# Fitting an antibody to cytochrome c oxidase subunit VIb

Look first at one arginine, in a helix of cytochrome c oxidase subunit VIb from Agaricomycetes. It offers a charged tip to pair with, a long stem to lean against and a backbone to hydrogen-bond, and our starting antibody Fv uses them all. Every structure and binding effect here comes from computation rather than measurement.

Target: MGWFSSSKPQQPDAASRSDRQKCWDSRDAYFKCLDAAGILTPGEETGARCKAENEVYEQNCAKSWIDYFNKRRVLAEQQKSVLIQADNQRHSARK

Starting Fv: VH: QITLKESGPTLVKPTQTLTLTCTVSGFSLTSDYVNWIRQPPGKALEWLGVIESSGSTDYNAAFMSRLTITKDNSKNQVVLTMNNMDPVDTATYYCARSDPRSMYDAFDYWGQGTLVTVSS VL: DIQMTQSPSSLSASVGDRVTITCKASQDITDFLAWYQQKPGKAPKLLIYDGATRATGVPDRFSGSGYGTDFTFTISSLQPEDIATYFCQQYYGGTLTFGQGTKLEIK

In silico complex, binder last:
């Protein structure tokens, strides 16, 4: 089960850089799977789509980090959409 | 108040071993990481390595053959040892904190830096 | 290792100008990128982390944007105290690497 949190939960200790790299690699694999499926929001996939990748991601990453990474994925794409829309408006205005 | 301070400044001769001590305050070496970074005069910053809260270390491959980072948690001290110094190693050396829980490996607090001059 | 390439290497601007500095990563680093200010003879100061988040106490004229490989740092209205060298740093890879820096001067 994925977590959405509006605040950073207290963690008992910091993960090692080695454990963090495992987490980031598995996050990249899951997010790459979502990209290929055209899915922005983690957890909105249907059926078995990206299930294996999500399971590894949740296994390797602390829940609090998963909440932050998933939120940042959505925020980053929203920022891109705003920039693309502004560029399209500028190009249309030139015509 | 979080502070880090490097020992020095230091003059060493070519082939000698550099030893720098970073003394920290306002955070625990058992929870946060300390990095060493250097800056040759007028040049880019170079990350040397990190000692983690656990005592595990990672080094930049370019320096790992002659670089050792150790710490004493109870003394709030992190020690950089760099063997076989050469004039190209002349730089300002910094220690810097990273908080692996929130900013990952961004460096939110830096020492003032210490000049290390390597010359005969 | 992930290479960080900044441009321009130096620039000169007037007080009140909008200043833009770019940083390009040799591979996708998502948003694991920080921006630092370094004044002459001083230690670097963290301004921006995670691509766009301002560090505590940093004035809002400083901003960052980008994701993936292309990143932008902006000073919206240049102030005299902003004379410094600015540089990016990636923290996606295990080896941390810095851009070469951009020296900012006042005309």
């Amino acid at each position: 089960m994925g977590w959405f949190s509006s605040s950073k939960p207290q963690q008992p200790d910091a993960a090692s850089r080695s454990d963090r790299q495992k987490c980031w690699d598995s996050r990249d694999a899951y997010f790459k799977c979502l990209d290929a499926a055209g899915i922005l929001t983690p957890g909105e996939e249907t059926g078995a789509r990206c299930k294996a990748e999500n399971e590894v991601y949740e296994q390797n990453c602390a829940k609090s980090w998963i909440d932050y990474f998933n939120k940042r994925r959505v925020l980053a794409e929203q920022q891109k959409s705003v920039l693309i829309q502004a560029d399209n408006q500028r190009h249309s205005a030139r015509k | 108040q979080i502070t880090l301070k490097e020992s020095g400044p230091t003059l060493v001769k070519p082939t000698q071993t550099l030893t720098l001590t970073c003394t920290v305050s306002g955070f625990s070496l058992t929870s946060d990481y300390v990095n060493w970074i250097r800056q040759p005069p007028g040049k880019a910053l170079e990350w040397l390595g990190v000692i983690e809260s656990s005592g595990s270390t990672d080094y930049n491959a370019a320096f790992m053959s002659r670089l050792t980072i150790t710490k004493d948690n109870s003394k709030n001290q992190v020690v950089l040892t760099m063997n076989n110094m050469d004039p190209v190693d002349t730089a300002t050396y910094y220690c810097a904190r990273s908080d692996p829980r929130s900013m990952y490996d961004a460096f939110d607090y830096w020492g003032q830096g210490t000049l290390v001059t390597v010359s005969s | 290792d992930i290479q960080m390439t900044q441009s321009p290497s130096s620039l000169s601007a007037s007080v009140g100008d909008r200043v833009t500095i770019t940083c390009k990563a040799s591979q996708d680093i998502t948003d694991f990128l920080a921006w630092y200010q370094q004044k002459p003879g001083k230690a670097p100061k963290l301004l921006i982390y995670d691509g766009a988040t301002r560090a505590t106490g940093v004035p809002d004229r400083f901003s960052g944007s980008g994701y993936g490989t292309d990143f932008t740092f902006t000073i919206s209205s240049l102030q005299p105290e902003d004379i410094a060298t600015y540089f990016c740093q990636q923290y996606y890879g295990g080896t941390l690497t810095f851009g070469q820096g951009t020296k900012l001067e006042i005309k």

Binder residues carry H: for the heavy chain or L: for the light chain, and target residues have no prefix. Numbering runs sequentially along each chain rather than by an antibody scheme.

Our arginine is R17, which forms salt bridges with H:D58 and H:D105. The site also holds R20, R27 and R72, the acidic D28, and the aromatic W24, W65, Y68 and F69. Each mutant is built on, and compared with, the best design so far, which we call the template.

## 1. L:L96R

Could L:L96R cost the binder some of its grip? Yes, the predicted grip loosens. The CDR-L3 leucine only grazes R17, and with arginine there the complex cannot be modelled confidently. Repulsion between neighbouring positive charges is a plausible cause. We keep the leucine.

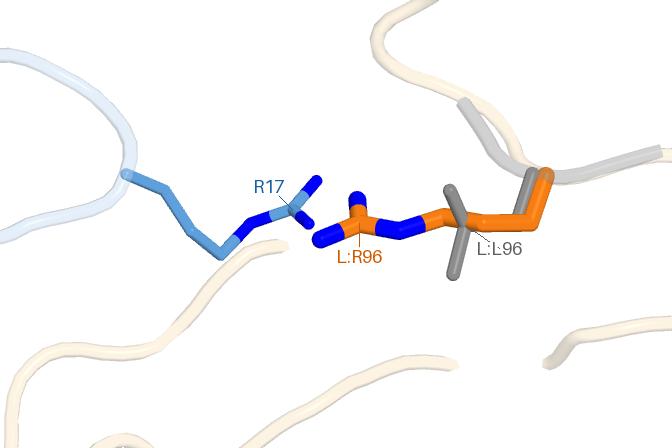
L:L96R beside target R17, overlaid on the template's pose, with the old side chain gray, the new one orange and the target blue. Throughout, dashed lines are the polar contacts of just the one model drawn; the text counts only contacts that most of the models share.

## 2. L:F32G

Is binding gained or reduced with L:F32G? Neither; it is predicted to be about the same. The CDR-L1 ring rests against W24, while glycine makes no lasting contact. New packing of H:W47 on R17 and H:Y104 on K8 may offset the loss. The template stays.

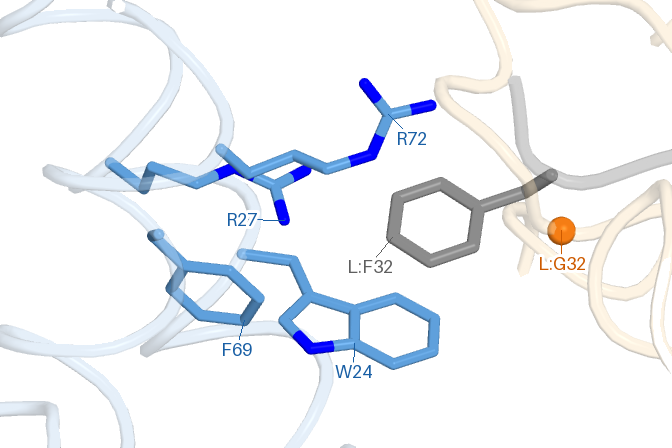
L:F32G with target W24, R27, F69 and R72.

## 3. L:D50E

Evaluate L:D50E: better binder, worse binder, or equivalent? Roughly equivalent, by prediction. Neither acid holds a steady target contact from this CDR-L2 position in these models. The binder shifts and H:D58 settles against R17, with no clear benefit, so aspartate remains.

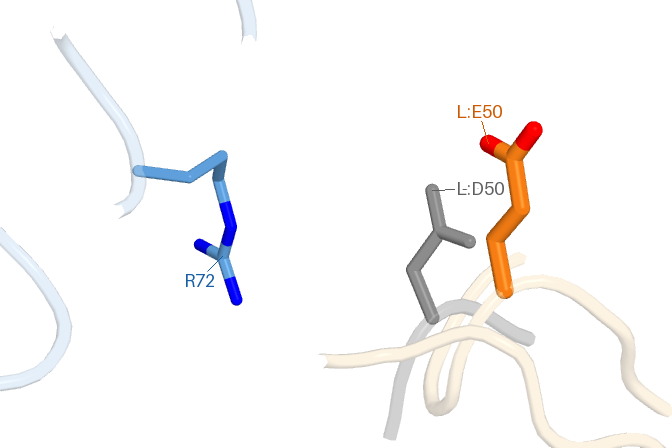
L:D50E with target R72.

## 4. H:V50Y

Does H:V50Y weaken binding? Yes, it is predicted to. This CDR-H2 valine lies against R17, and the tyrosine mutant has no reliable pose. The ring probably needs more room than the arginine leaves it. We keep valine.

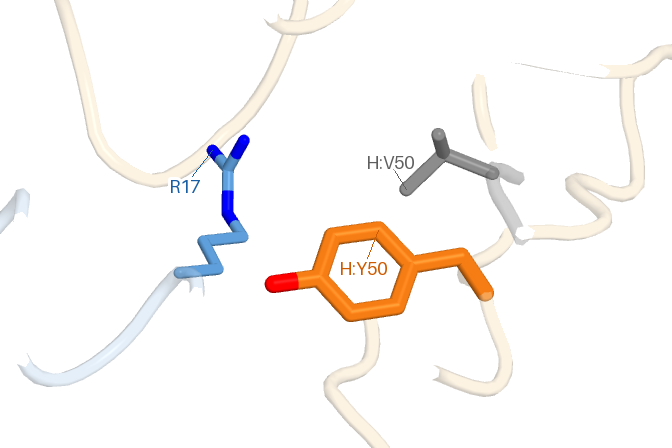
H:V50Y with target R17.

## 5. H:M103P

Could H:M103P cost the binder some grip? No, the computed grip tightens. Methionine at this CDR-H3 position has no steady partner, whereas proline nestles against W65, Y68 and F69. The pose shifts, the H:R101 backbone hydrogen-bonds to W65, and H:W47 and H:D105 pack against R17 and R20 respectively. Proline's ring suits aromatic faces, and its restricted backbone may also steady the loop. This mutant becomes the template.

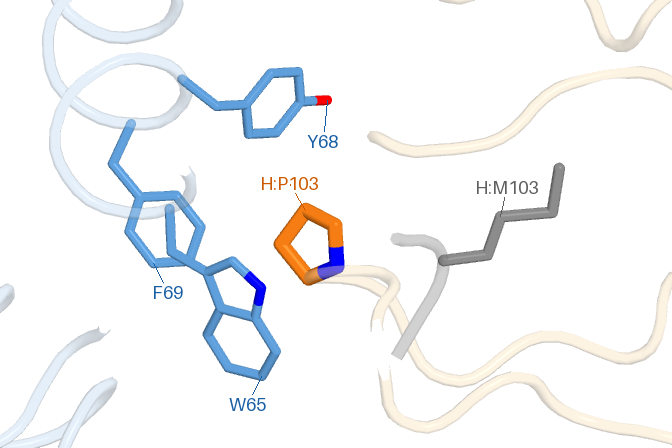
H:M103P with target W65, Y68 and F69, the old binder overlaid on the new pose.

## 6. L:D31P

Is binding gained or reduced with L:D31P? Reduced, in the prediction. The CDR-L1 aspartate forms salt bridges with R27 and R72, which proline trades for contact with Y68. As the binder moves, H:P103 leaves W65 and Y68, and H:R101 loses its bond to W65. Fresh packing by H:Y104 and H:D105 apparently cannot make up the difference. Aspartate stays.

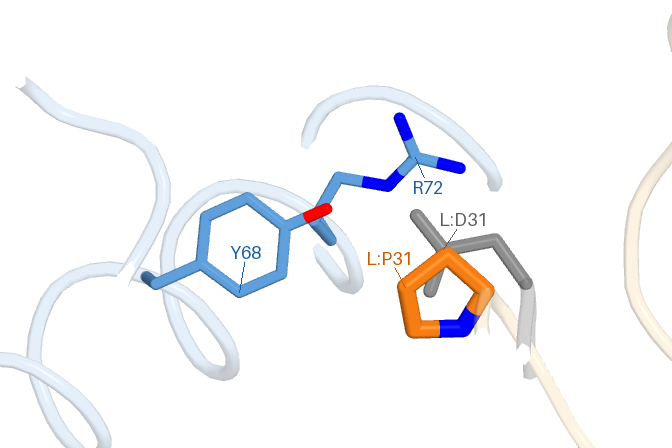
L:D31P with target Y68 and R72, the old binder overlaid on the new pose.

## 7. H:S102P

Evaluate H:S102P: better, worse, or equivalent? A worse binder, as modelled. The CDR-H3 serine merely brushes R20 and W65. Proline reaches Y68 and H:Y104 meets W24, but in the shifted pose H:P103 parts from W65 and Y68, and the H:R101 bond to W65 disappears. Consecutive prolines may constrain the loop into a less suitable shape. We retain serine.

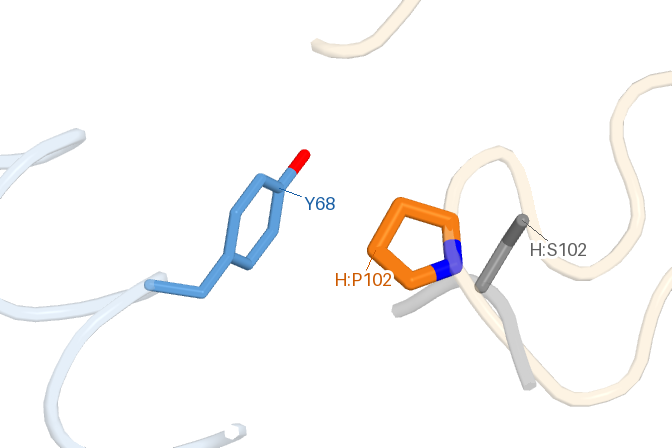
H:S102P with target Y68, the old binder overlaid on the new pose.

## 8. H:V50W and H:P100Y

Do H:V50W and H:P100Y together weaken binding? Yes, predicted binding falls sharply. In the template, the valine touches R17, and the CDR-H3 proline skims D13, A14, A15, R20 and W65. The mutant cannot be placed with confidence. Crowding would fit what we saw with H:V50Y, but we cannot divide the blame between these mutations. Neither is kept.

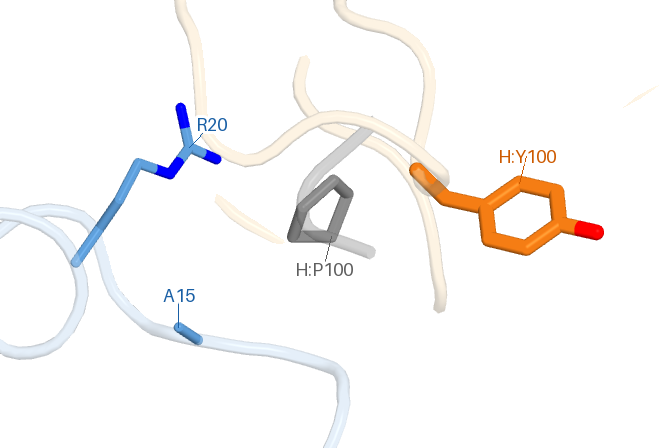
H:P100Y with target A15 and R20, overlaid on the template's pose.

## 9. H:D58E

Could H:D58E loosen the binder's hold? No, the predicted hold stays much as before. The longer CDR-H2 acid preserves the salt bridge to R17 and also packs against it, while the backbones of H:S102 and H:Y104 gain hydrogen bonds to R20. Either acid seems to serve, so the template is unchanged.

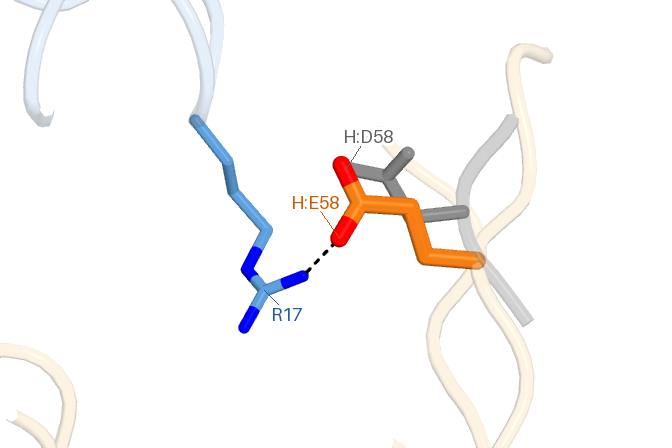
H:D58E with target R17.

## 10. H:E52H

Is binding gained or reduced with H:E52H? Greatly reduced, by prediction. This CDR-H2 glutamate lies along S16 and R17 and hydrogen-bonds to the R17 backbone. Histidine yields no trustworthy pose. Its mostly neutral ring probably cannot replace a flexible carboxylate in such positive surroundings. Glutamate stays.

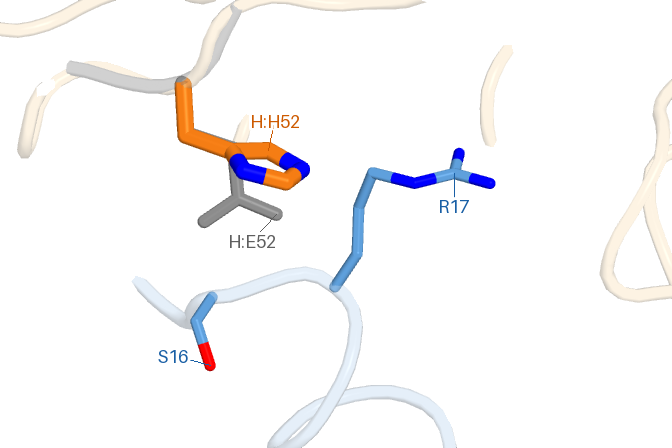
H:E52H with target S16 and R17, overlaid on the template's pose.

## 11. H:S53T and L:Y92F

Evaluate H:S53T with L:Y92F: better, worse, or equivalent? Worse, as computed. Neither serine nor threonine at the CDR-H2 position engages the target steadily. In CDR-L3, L:Y92 hydrogen-bonds to D28, and phenylalanine, lacking the hydroxyl, loses that contact. This is the likelier cause, although no mutant isolates it. We keep neither mutation.

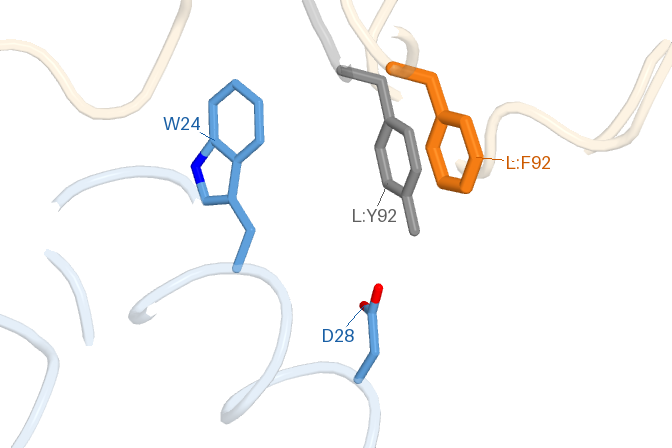
L:Y92F with target W24 and D28.

## 12. L:T30S

Does L:T30S weaken binding? No, it strengthens predicted binding. This CDR-L1 residue loses a methyl group and switches its hydrogen bond from R27 to D28. Elsewhere, the backbones of H:P100 and H:Y104 bond to R20, while H:D105 stops packing against it. The smaller serine may turn its hydroxyl more freely toward the carboxylate, a good acceptor. We carry this mutant forward as the template.

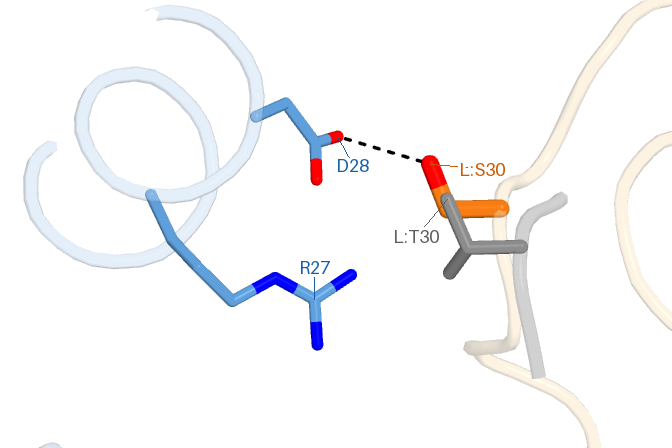
L:T30S with target R27 and D28.

## 13. L:D31P

Could L:D31P cost grip on this new template? Yes, the modelled grip loosens again. The salt bridges to R27 and R72 give way to simple packing against R72. The shifted binder gains contacts through H:S102 and H:Y104, but loses hydrogen bonds from H:Y33 to S16 and from H:D99 and H:P100 to R20. The repeat suggests that the charge matters, though proline's rigidity could contribute. Aspartate remains.

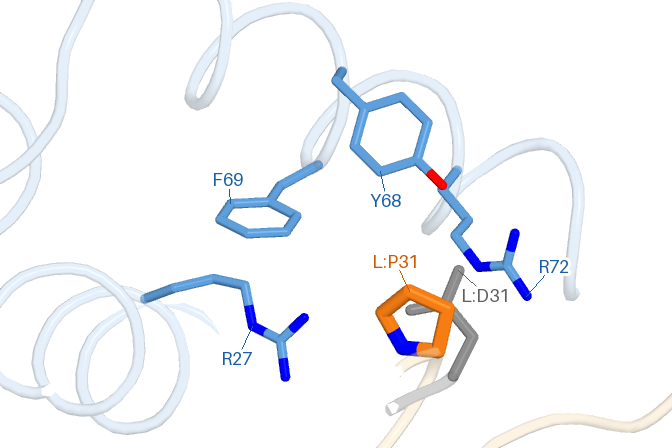
L:D31P with target R27, Y68, F69 and R72, the old binder overlaid on the new pose.

## 14. H:Y33E and H:D105E

Is binding gained or reduced with H:Y33E and H:D105E? Gained, the prediction says. The CDR-H1 tyrosine leans on R17 and hydrogen-bonds to the backbone of A15 and S16. Glutamate exchanges all that for a salt bridge with R20. In CDR-H3, the lengthened acid still bridges R17 and R20 but no longer touches W24.

R20 also loses its bonds to the H:D99 and H:P100 backbones. Added charge pairing plausibly outweighs these losses, but the credit belongs to the mutations jointly. Both enter the template.

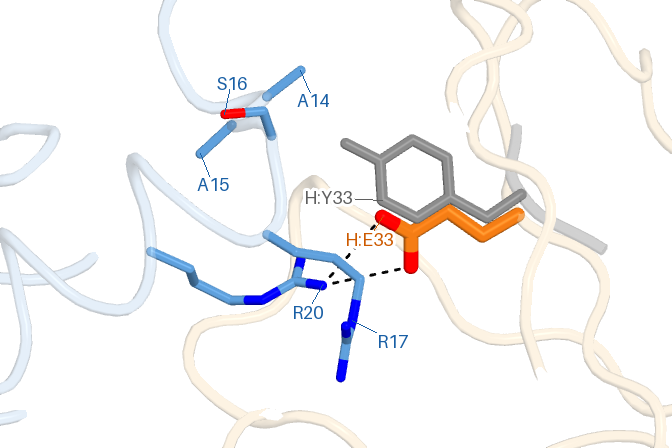
H:Y33E with target A14, A15, S16, R17 and R20.

## 15. H:P100K and H:R101L

Evaluate H:P100K with H:R101L: better, worse, or equivalent? A far worse binder, by prediction. In the template's CDR-H3, H:P100 bonds backbone to backbone with A15, while H:R101 rests on Q11 and A14 and bonds through its backbone to W65. Lysine only skims P12, A14 and W65, and leucine finds no stable partner. Although L:S30 gains a bond to R27, the loop seems to lose its footing through either mutation or both. The template stands.

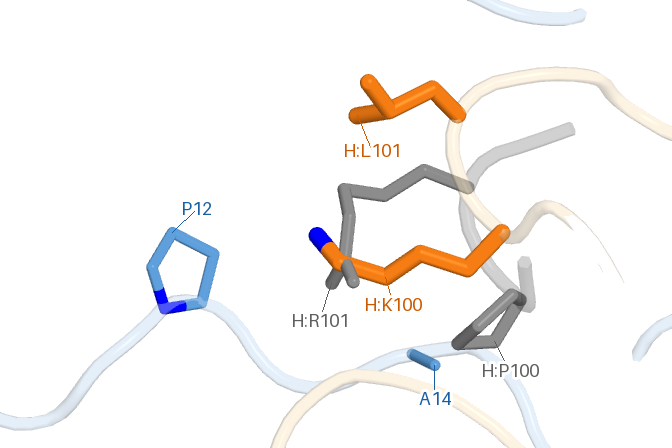
H:P100K and H:R101L with target P12 and A14, the old binder overlaid on the new pose.

## 16. H:Y104S

Does H:Y104S weaken binding? No, computed binding looks essentially unaffected. Tyrosine and serine alike make only glancing contact with R20 and W24 from CDR-H3, and the H:P100 backbone regains its bond to R20. The ring appears to contribute little in this template, but with no clear gain we leave it in place.

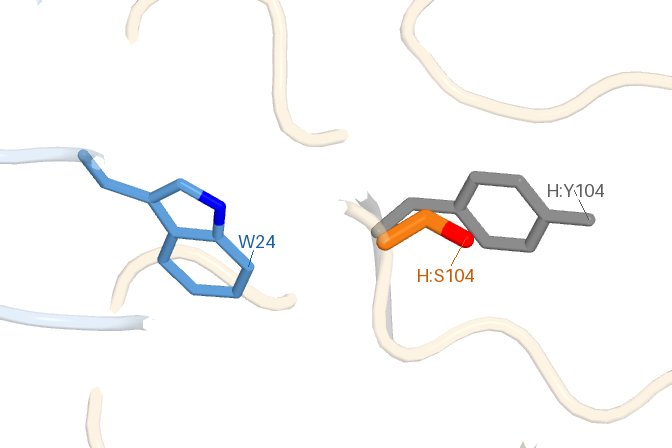
H:Y104S with target W24.

## What does this target want?

The best design carries H:Y33E, H:M103P, H:D105E and L:T30S. It is predicted to bind far better than the starting Fv, with moderate confidence in its modelled interface.

Final Fv: VH: QITLKESGPTLVKPTQTLTLTCTVSGFSLTSDEVNWIRQPPGKALEWLGVIESSGSTDYNAAFMSRLTITKDNSKNQVVLTMNNMDPVDTATYYCARSDPRSPYEAFDYWGQGTLVTVSS VL: DIQMTQSPSSLSASVGDRVTITCKASQDISDFLAWYQQKPGKAPKLLIYDGATRATGVPDRFSGSGYGTDFTFTISSLQPEDIATYFCQQYYGGTLTFGQGTKLEIK

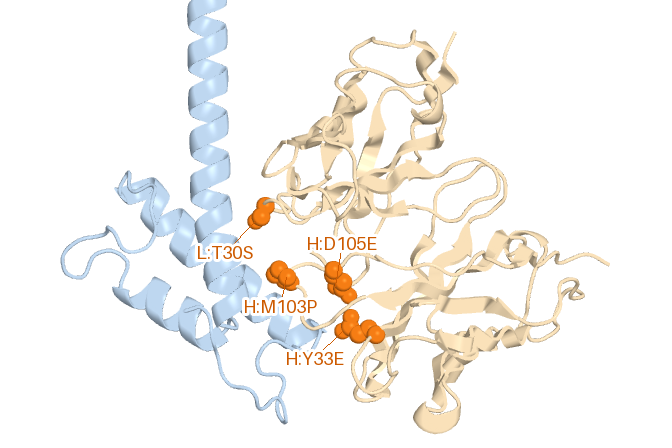
The final complex, with the target pale blue, the binder pale orange and the side chains that differ from the start as orange spheres.

The predictions favor acids facing the target's arginines: H:D58 and H:E105 at R17, H:E33 and H:E105 at R20, L:D31 at R27 and R72, and H:E52 at the R17 backbone. They also favor proline at H:103 against W65, Y68 and F69, with H:P100 and H:R101 preserved nearby, and a hydroxyl within reach of D28, as L:S30 supplies. The rings of L:F32 and H:Y104 each appear dispensable where tested, and either acid serves at H:58 or L:50.

They disfavor large aromatics at H:50, where compact valine fits beside R17, as well as arginine at L:96 and histidine at H:52. Proline depends on its position: the models reward it at H:103 but penalize it at H:102, where it seems to unseat its neighbours, and at L:31, where it removes an acid from the target's arginines.